The target is cellulose synthase operon protein C from Gammaproteobacteria.

Target sequence, possibly a single domain: MSARQDDSEAVGALGQAYSQRGDRARAVAQFEKALAMAPHSSSRDKWESLLKVNRYWLLIQQGDAALKANNLAQAERFYQQARAVDNTDSYAVLGLGGCGDGAQR

Starting nanobody, numbered sequentially along the chain: QVQLQESGGGVVGPGGSLRLACAFSGRTDSLYSVAWFRQTPGEERDFVAAILLFVDIPSYGDFVEGRFTITRDNAKNTVNLQMNFLKPEDTADYYCAAISYSSSAGSYDYWGQGTQVTVSS

Co-folded model of the target and the binder:
Amino acid sequence: MSARQDDSEAVGALGQAYSQRGDRARAVAQFEKALAMAPHSSSRDKWESLLKVNRYWLLIQQGDAALKANNLAQAERFYQQARAVDNTDSYAVLGLGGCGDGAQR
Amino acid sequence: QVQLQESGGGVVGPGGSLRLACAFSGRTDSLYSVAWFRQTPGEERDFVAAILLFVDIPSYGDFVEGRFTITRDNAKNTVNLQMNFLKPEDTADYYCAAISYSSSAGSYDYWGQGTQVTVSS
Repeated sequence: MSARQDDSEAVGALGQAYSQRGDRARAVAQFEKALAMAPHSSSRDKWESLLKVNRYWLLIQQGDAALKANNLAQAERFYQQARAVDNTDSYAVLGLGGCGDGAQR
Repeated sequence: QVQLQESGGGVVGPGGSLRLACAFSGRTDSLYSVAWFRQTPGEERDFVAAILLFVDIPSYGDFVEGRFTITRDNAKNTVNLQMNFLKPEDTADYYCAAISYSSSAGSYDYWGQGTQVTVSS
């Protein structure tokens, strides 16, 4: 196993720890780094799955924060982006309804 | 779609500094993350740095060892890589790459053409 692949497993483990603590942004950064360092790792499928989940919830967090700040246009943008990550999920659609639905499609 | 263009490459002596820029245009509101990679002939491409747009969280390859800083310039639609304390082993073609929200996990769908950095004694 190359030193690069060993380092990538540590990076992935850190991503999992951030995810467990609810730090979606840092989890995403670590999983992206792990995949960039070792694109053919045996852990690739695991990291891709965790990356997708953490990307989705990061965008939901950003949408929710924008709603709290009464920035409806920005909230809609984040929820639309969350749908692009996971286009079958209803939570992003519910969030778009909360934006006043005028921009909703 | 999205276009990426690098600039700022050049020749510098050991210990010197360069600032690379990656300008992105087109449907840039779909971009989620921008990264720098580097490659020398006959070698695998190395991850250098990445930044999550909108939350501005950077990450770095281990060989960077605090010498490089990636930042987003909100006003210019650019991501910059400040490279300090350059060594001959940093000589490479440097590429910026980007992920959109619709990209598959682990895939960089957009790539620039590269800019050469040469560190010569």

Every structure and binding outcome here is a computational prediction, and none has been measured.

## Candidate 1

Ser33Gln is predicted to impair binding severely relative to the starting design. Ser33, in the binder's CDR1, hydrogen-bonds to target Glu32, whereas the variant cannot be placed reliably on the target. Glutamine can also donate a hydrogen bond, but may be too long for this spot.

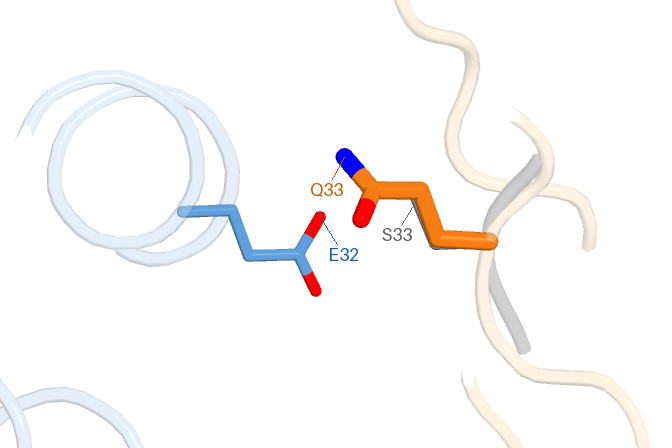
Ser33Gln near target Glu32, overlaid on the earlier pose, with the old side chain gray, the new one orange and target residues blue. In every panel, a dashed line is a polar contact in that particular model; a bond that most other predictions lack is treated as absent in the text.

## Candidate 2

In silico, Ser103Asn with Gly106Asp should lower affinity for the target. In CDR3, Ser103 grazes target Arg55, and Gly106 grazes target Leu35 and Leu51. The variant's binding mode is uncertain. A carboxylate beside leucines could be unfavorable, but the two edits cannot be separated.

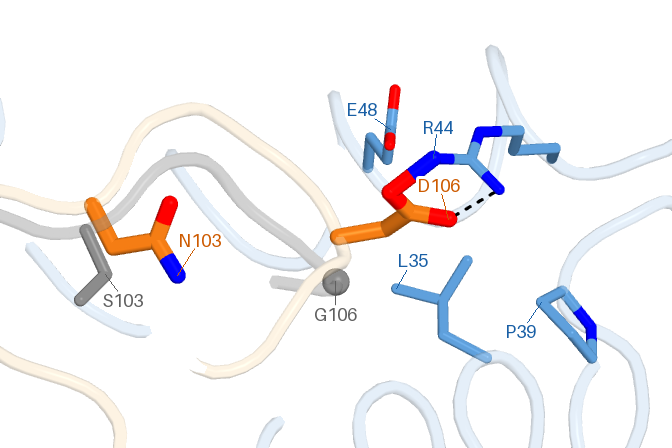
Gly106Asp and Ser103Asn, with target Leu35, Pro39, Arg44 and Glu48.

## Candidate 3

With Tyr108Leu, predicted binding gets much worse. Tyr108 in CDR3 only brushes target Ala36, yet the leucine variant has no dependable docking position. So light a contact does not explain the loss, and the ring may instead support the loop's shape.

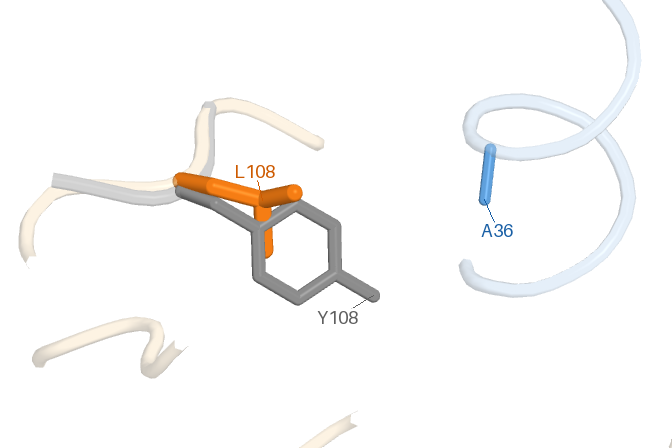
Tyr108Leu near target Ala36, overlaid on the earlier pose.

## Candidate 4

Leu52Ser is expected to weaken binding greatly. Leu52 in CDR2 rests against Ala25, Val28 and Ala29, a nonpolar patch on a target helix. With serine, the complex is no longer modelled with confidence. A small polar side chain presumably leaves this patch poorly covered.

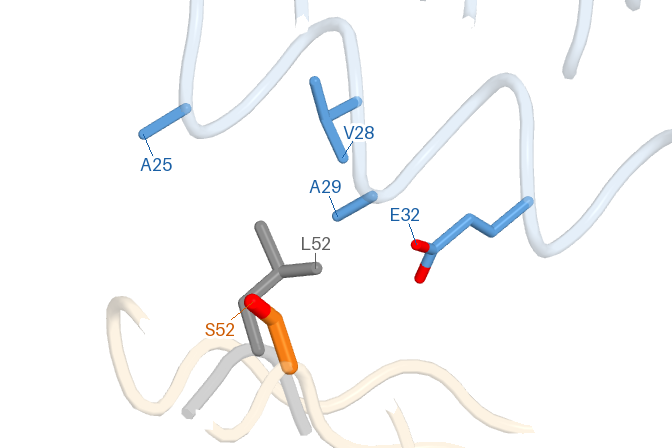
Leu52Ser, with target Ala25, Val28, Ala29 and Glu32.

## Candidate 5

In silico, Leu52Ile with Ser103Asp should reduce affinity. Isoleucine keeps the nonpolar character suited to target Ala25, Val28 and Ala29, but branches closer to the backbone, while aspartate adds charge where serine skims target Arg55. No clear binding arrangement emerges, and either edit could be responsible.

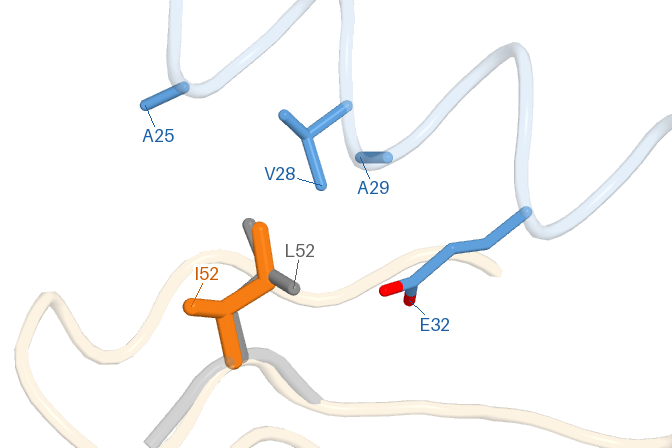
Leu52Ile, with target Ala25, Val28, Ala29 and Glu32.

## Candidate 6

When it comes to Tyr101Arg, modelled binding gets far worse. Tyr101 in CDR3 lies against target Leu59 and Gln81 and hydrogen-bonds to the latter. The arginine variant has no well-defined position on the target, perhaps because a flexible, charged chain cannot replace a flat ring on this partly nonpolar surface.

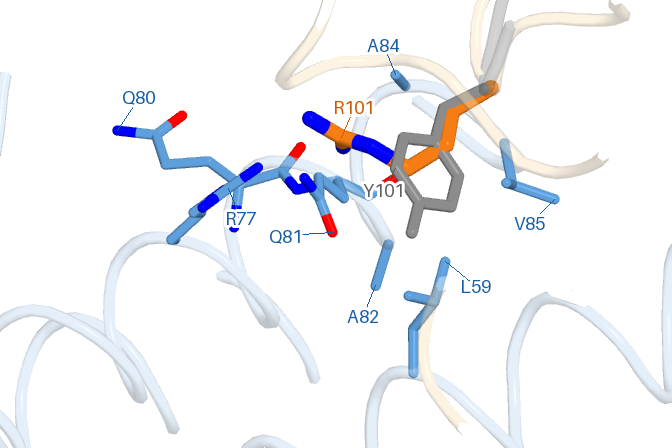
Tyr101Arg overlaid on the earlier pose, with target residues including Leu59, Gln81 and Val85.

## Candidate 7

Ala105Glu with Gly106Asp is predicted to impair binding heavily. Ala105 in CDR3 nestles against target Glu48 and Leu51, and Gly106 lies at the edge of target Leu35 and Leu51. The variant's placement is unreliable. Repulsion from Glu48 and charge beside the leucines are plausible causes, though neither edit is tested alone.

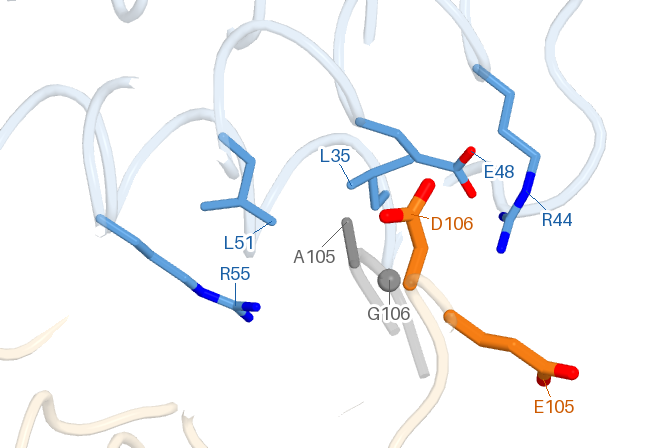
Ala105Glu and Gly106Asp overlaid on the earlier pose, with target Leu35, Arg44, Glu48, Leu51 and Arg55.

## Candidate 8

In silico, Leu52Ser with Ile57Val should lower affinity sharply. Both edits shrink CDR2 side chains over the same target patch, where Leu52 covers Ala25, Val28 and Ala29, and Ile57 meets Ala25. The complex is poorly defined. Leu52Ser alone already brings a large loss, so this says little about valine.

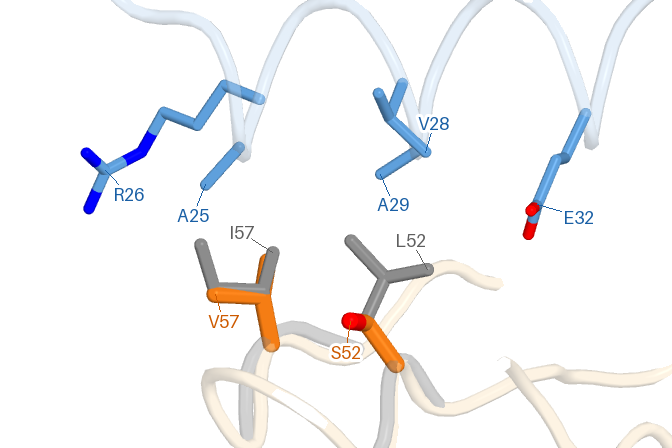
Leu52Ser and Ile57Val overlaid on the earlier pose, with target Ala25, Arg26, Val28, Ala29 and Glu32.

## Candidate 9

With Ile57Val and Gly106Arg, predicted binding gets much worse. Valine shortens the side chain touching target Ala25, and arginine introduces bulk and charge near target Leu35 and Leu51. The variant finds no convincing fit, and the cost cannot be assigned to either edit. The starting design remains the best design so far.

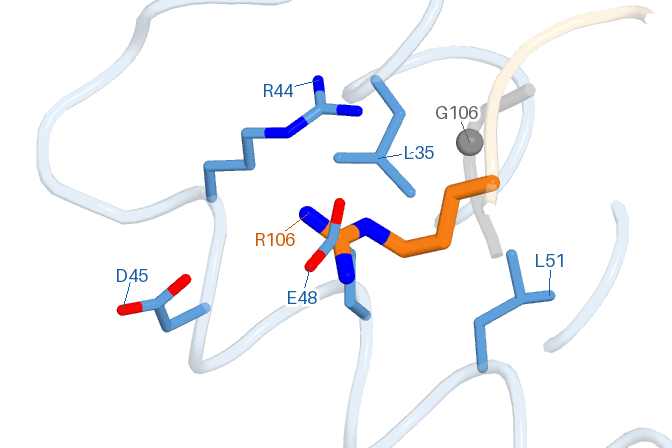
Gly106Arg overlaid on the earlier pose, with target Leu35, Arg44, Asp45, Glu48 and Leu51.

## Candidate 10

Phe54Asp with Ser104Asn is predicted to improve binding greatly. In CDR2, Phe54 only grazes target Gln62, and Asp54 lightly touches target Gln62, Phe78 and Gln81. In CDR3, Ser104 brushes target Arg55, whereas Asn104 has no persistent target contact.

The clearer gains lie elsewhere. Binder Ile99 now presses against target Glu32, binder Tyr108 hydrogen-bonds to that glutamate, and binder Tyr101 forms a backbone hydrogen bond with target Arg55. This suggests that CDR3 settles better against the target, though neither edit can be credited alone. Both are carried forward in what is now the best design so far.

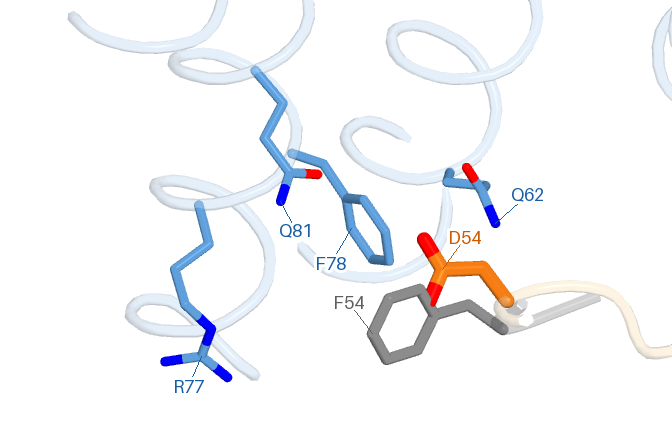
Phe54Asp, with target Gln62, Arg77, Phe78 and Gln81.

## Candidate 11

In silico, Tyr32Ala should raise affinity further. Tyr32 in CDR1 contacts target Val28 and Arg55, and alanine keeps only the Arg55 contact. Binder Asp29 gains a backbone hydrogen bond with target Gln81, and binder Tyr101 reaches target Val85. Meanwhile, Tyr101 loses its backbone bond with Arg55, and binder Tyr108 loses its hydrogen bond and packing with target Glu32.

These exchanges do not clearly explain the gain, but removing the ring may let the loops seat more comfortably. Tyr32Ala joins the best design so far.

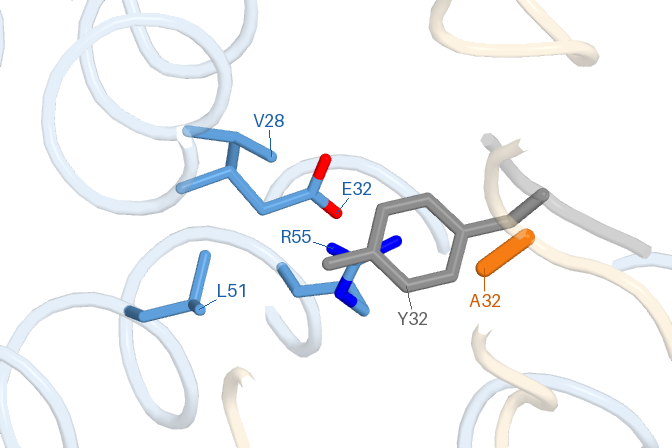
Tyr32Ala, with target Val28, Glu32, Leu51 and Arg55.

## Candidate 12

As for Ser33Asn, predicted binding gets worse. Asparagine keeps serine's hydrogen bond to target Glu32 and adds one to target Arg55, but binder Ile99 no longer rests against Glu32. The larger side chain may disturb that packing, at a cost the added bond does not repay.

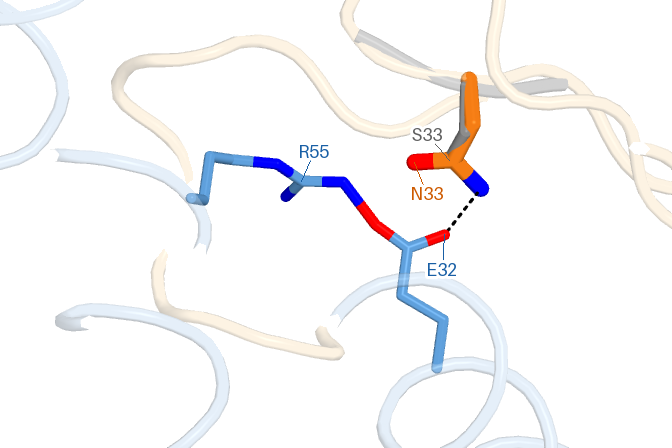
Ser33Asn, with target Glu32 and Arg55.

## Candidate 13

Tyr101Trp is expected to impair binding. Tyrosine lies against target Leu59, Gln81 and Val85. Tryptophan keeps Leu59 and Gln81 and adds target Arg55 and Leu58, but gives up Val85, while binder Leu52 picks up target Ala25. Despite these wider contacts, the larger ring appears to fit less well.

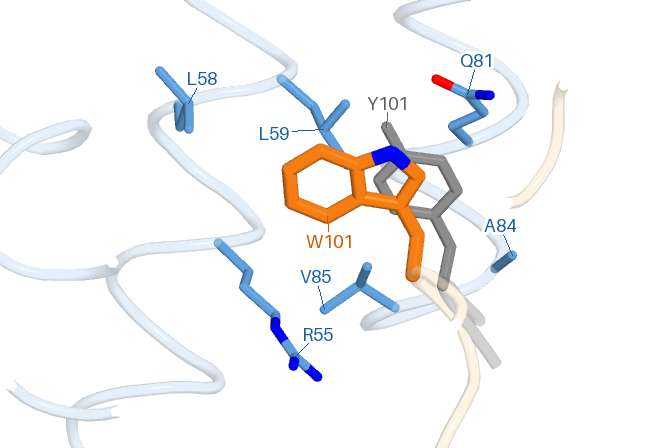
Tyr101Trp, with target Arg55, Leu58, Leu59, Gln81, Ala84 and Val85.

## Candidate 14

In silico, Tyr101Phe should leave affinity about the same. Phenylalanine preserves the packing against target Leu59, Gln81 and Val85 and also meets target Arg55. The six-membered ring therefore seems to matter more than the hydroxyl. The best design so far keeps tyrosine.

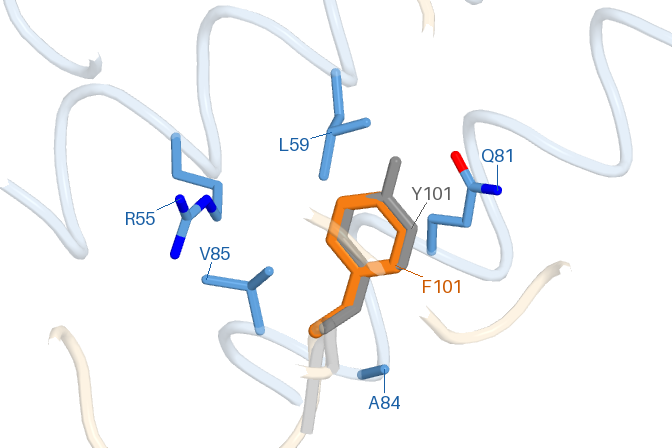
Tyr101Phe, with target Arg55, Leu59, Gln81, Ala84 and Val85.

## Candidate 15

With Ser33Arg, modelled binding gets far worse. Arginine could in principle replace serine's hydrogen bond to target Glu32 with a salt bridge, but the variant does not dock convincingly. As with glutamine, excess length may outweigh complementary chemistry.

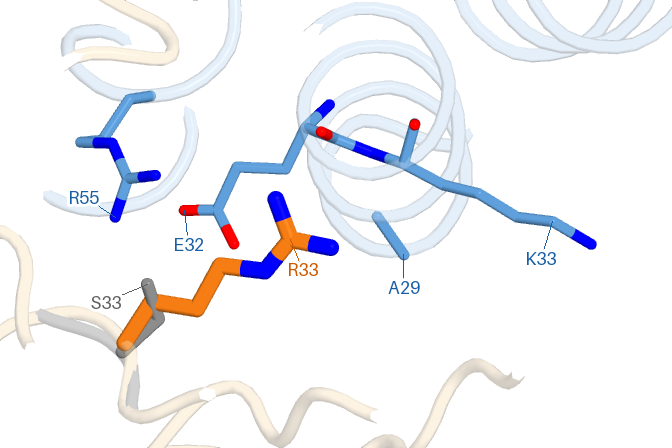
Ser33Arg overlaid on the earlier pose, with target Ala29, Glu32, Lys33 and Arg55.

## Candidate 16

Tyr108Gly is predicted to weaken binding severely. Tyr108 makes only glancing contact with target Glu32 and Ala36, yet without its side chain the binder's position becomes uncertain. Together with the leucine result, this suggests a structural role for the ring that its target contacts do not reveal.

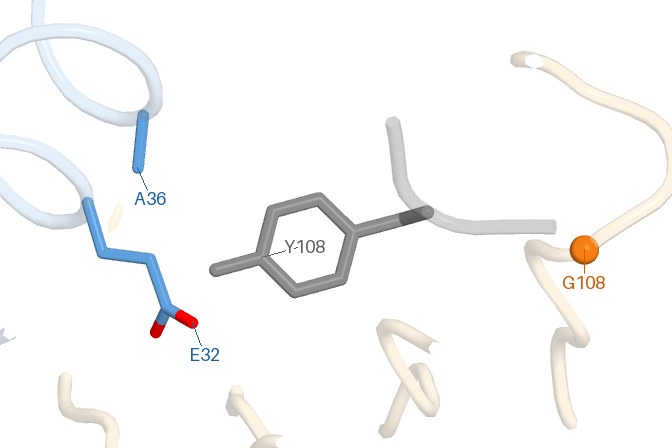
Tyr108Gly overlaid on the earlier pose, with target Glu32 and Ala36.

## Candidate 17

In silico, Gly106Leu should not appreciably alter affinity. Glycine skims target Leu35 and Leu51, whereas leucine sits firmly against target Leu51 and Lys52. Neighboring binder Ala105 trades its packing on target Glu48 and Leu51 for a backbone hydrogen bond with target Arg55. The gains and losses apparently balance, and the edit is not carried forward.

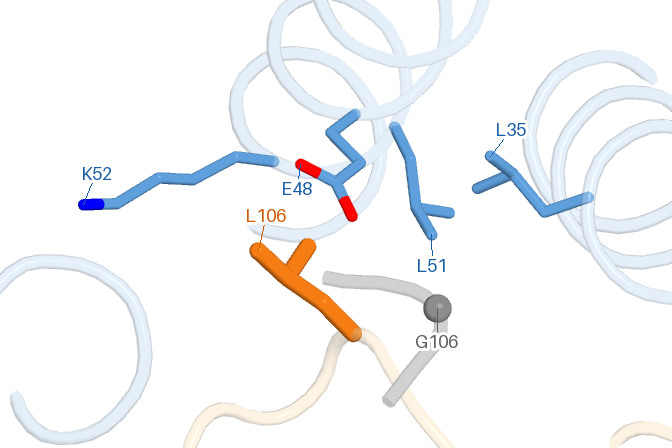
Gly106Leu, with target Leu35, Glu48, Leu51 and Lys52.

## Candidate 18

When it comes to Ser33His, predicted binding gets much worse. Histidine leans against target Glu32 without forming serine's hydrogen bond, and binder Ile99 loses its contact with that glutamate. The ring probably crowds a site better suited to a small hydroxyl.

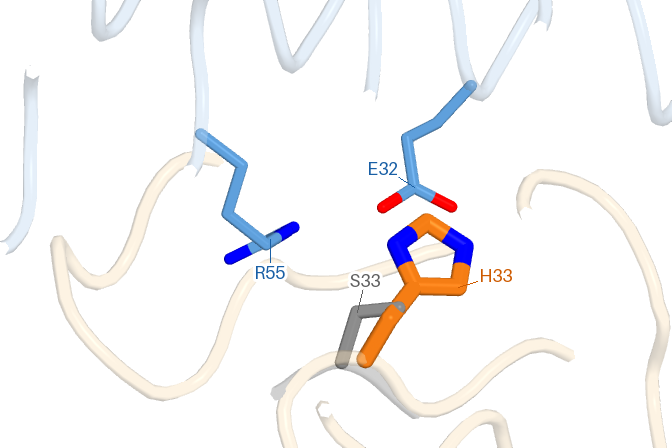
Ser33His, with target Glu32 and Arg55.

## Candidate 19

Ser59Gly is expected to impair binding greatly. Ser59 in CDR2 rests against target Lys33, and the glycine variant has no reliably modelled complex. Glycine removes the side chain and may loosen the backbone next to binder Tyr60, which forms a backbone hydrogen bond with the same lysine.

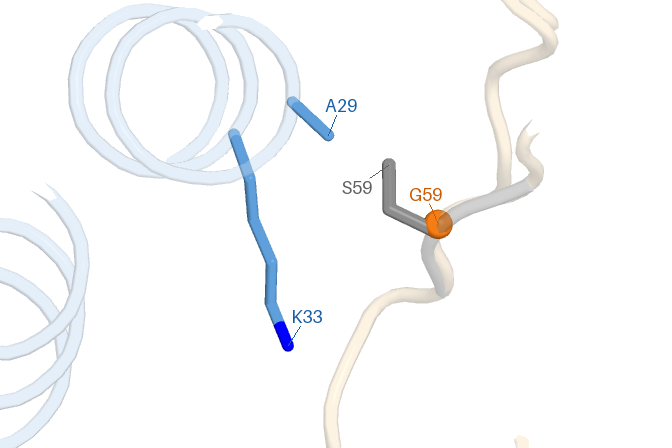
Ser59Gly overlaid on the earlier pose, with target Ala29 and Lys33.

## Final design

The overall best is candidate 11, which carries Tyr32Ala, Phe54Asp and Ser104Asn. Its interface is modelled with confidence, and it is predicted to bind far better than the starting design.

Final sequence: QVQLQESGGGVVGPGGSLRLACAFSGRTDSLASVAWFRQTPGEERDFVAAILLDVDIPSYGDFVEGRFTITRDNAKNTVNLQMNFLKPEDTADYYCAAISYSSNAGSYDYWGQGTQVTVSS

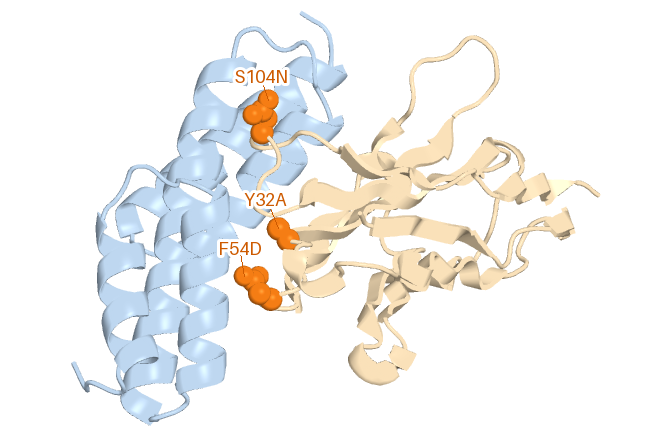
The final complex, with the target pale blue, the binder pale orange and side chains that differ from the start shown as orange spheres.

## What the predictions favor

Along the target helix running from Ala25 to Met37, the predictions favor nonpolar cover around a small hydrogen-bonding residue. Binder Leu52 covers target Val28 and Ala29, binder Ile57 meets target Ala25, and binder Ser33 bonds to target Glu32 while binder Ile99 packs against it. Binder Ser59 and Tyr60 engage target Lys33. In the framework, untested here, Phe37 and Phe47 cover target Ala36, Asp46 pairs with target Arg4, and Asp62 remains close to the like-charged target Asp7.

On the rest of the surface, they favor tyrosine or phenylalanine at binder position 101, against target Leu59, Gln81 and Val85. Alanine is preferred to tyrosine at binder position 32, beside target Arg55, and binder Ala105 fits against target Glu48 and Leu51. Asp54 and Asn104 are favored as a pair, and position 106 accepts glycine or leucine.

The predictions argue against enlarging binder Ser33, putting serine at 52, tryptophan or arginine at 101, or glycine at 59, and against replacing Tyr108 with leucine or glycine. Charged residues at 105 or 106 also look unfavorable, although they appear only in paired edits. Throughout, side chains that preserve the fit of their neighbors are favored over those that merely add contacts.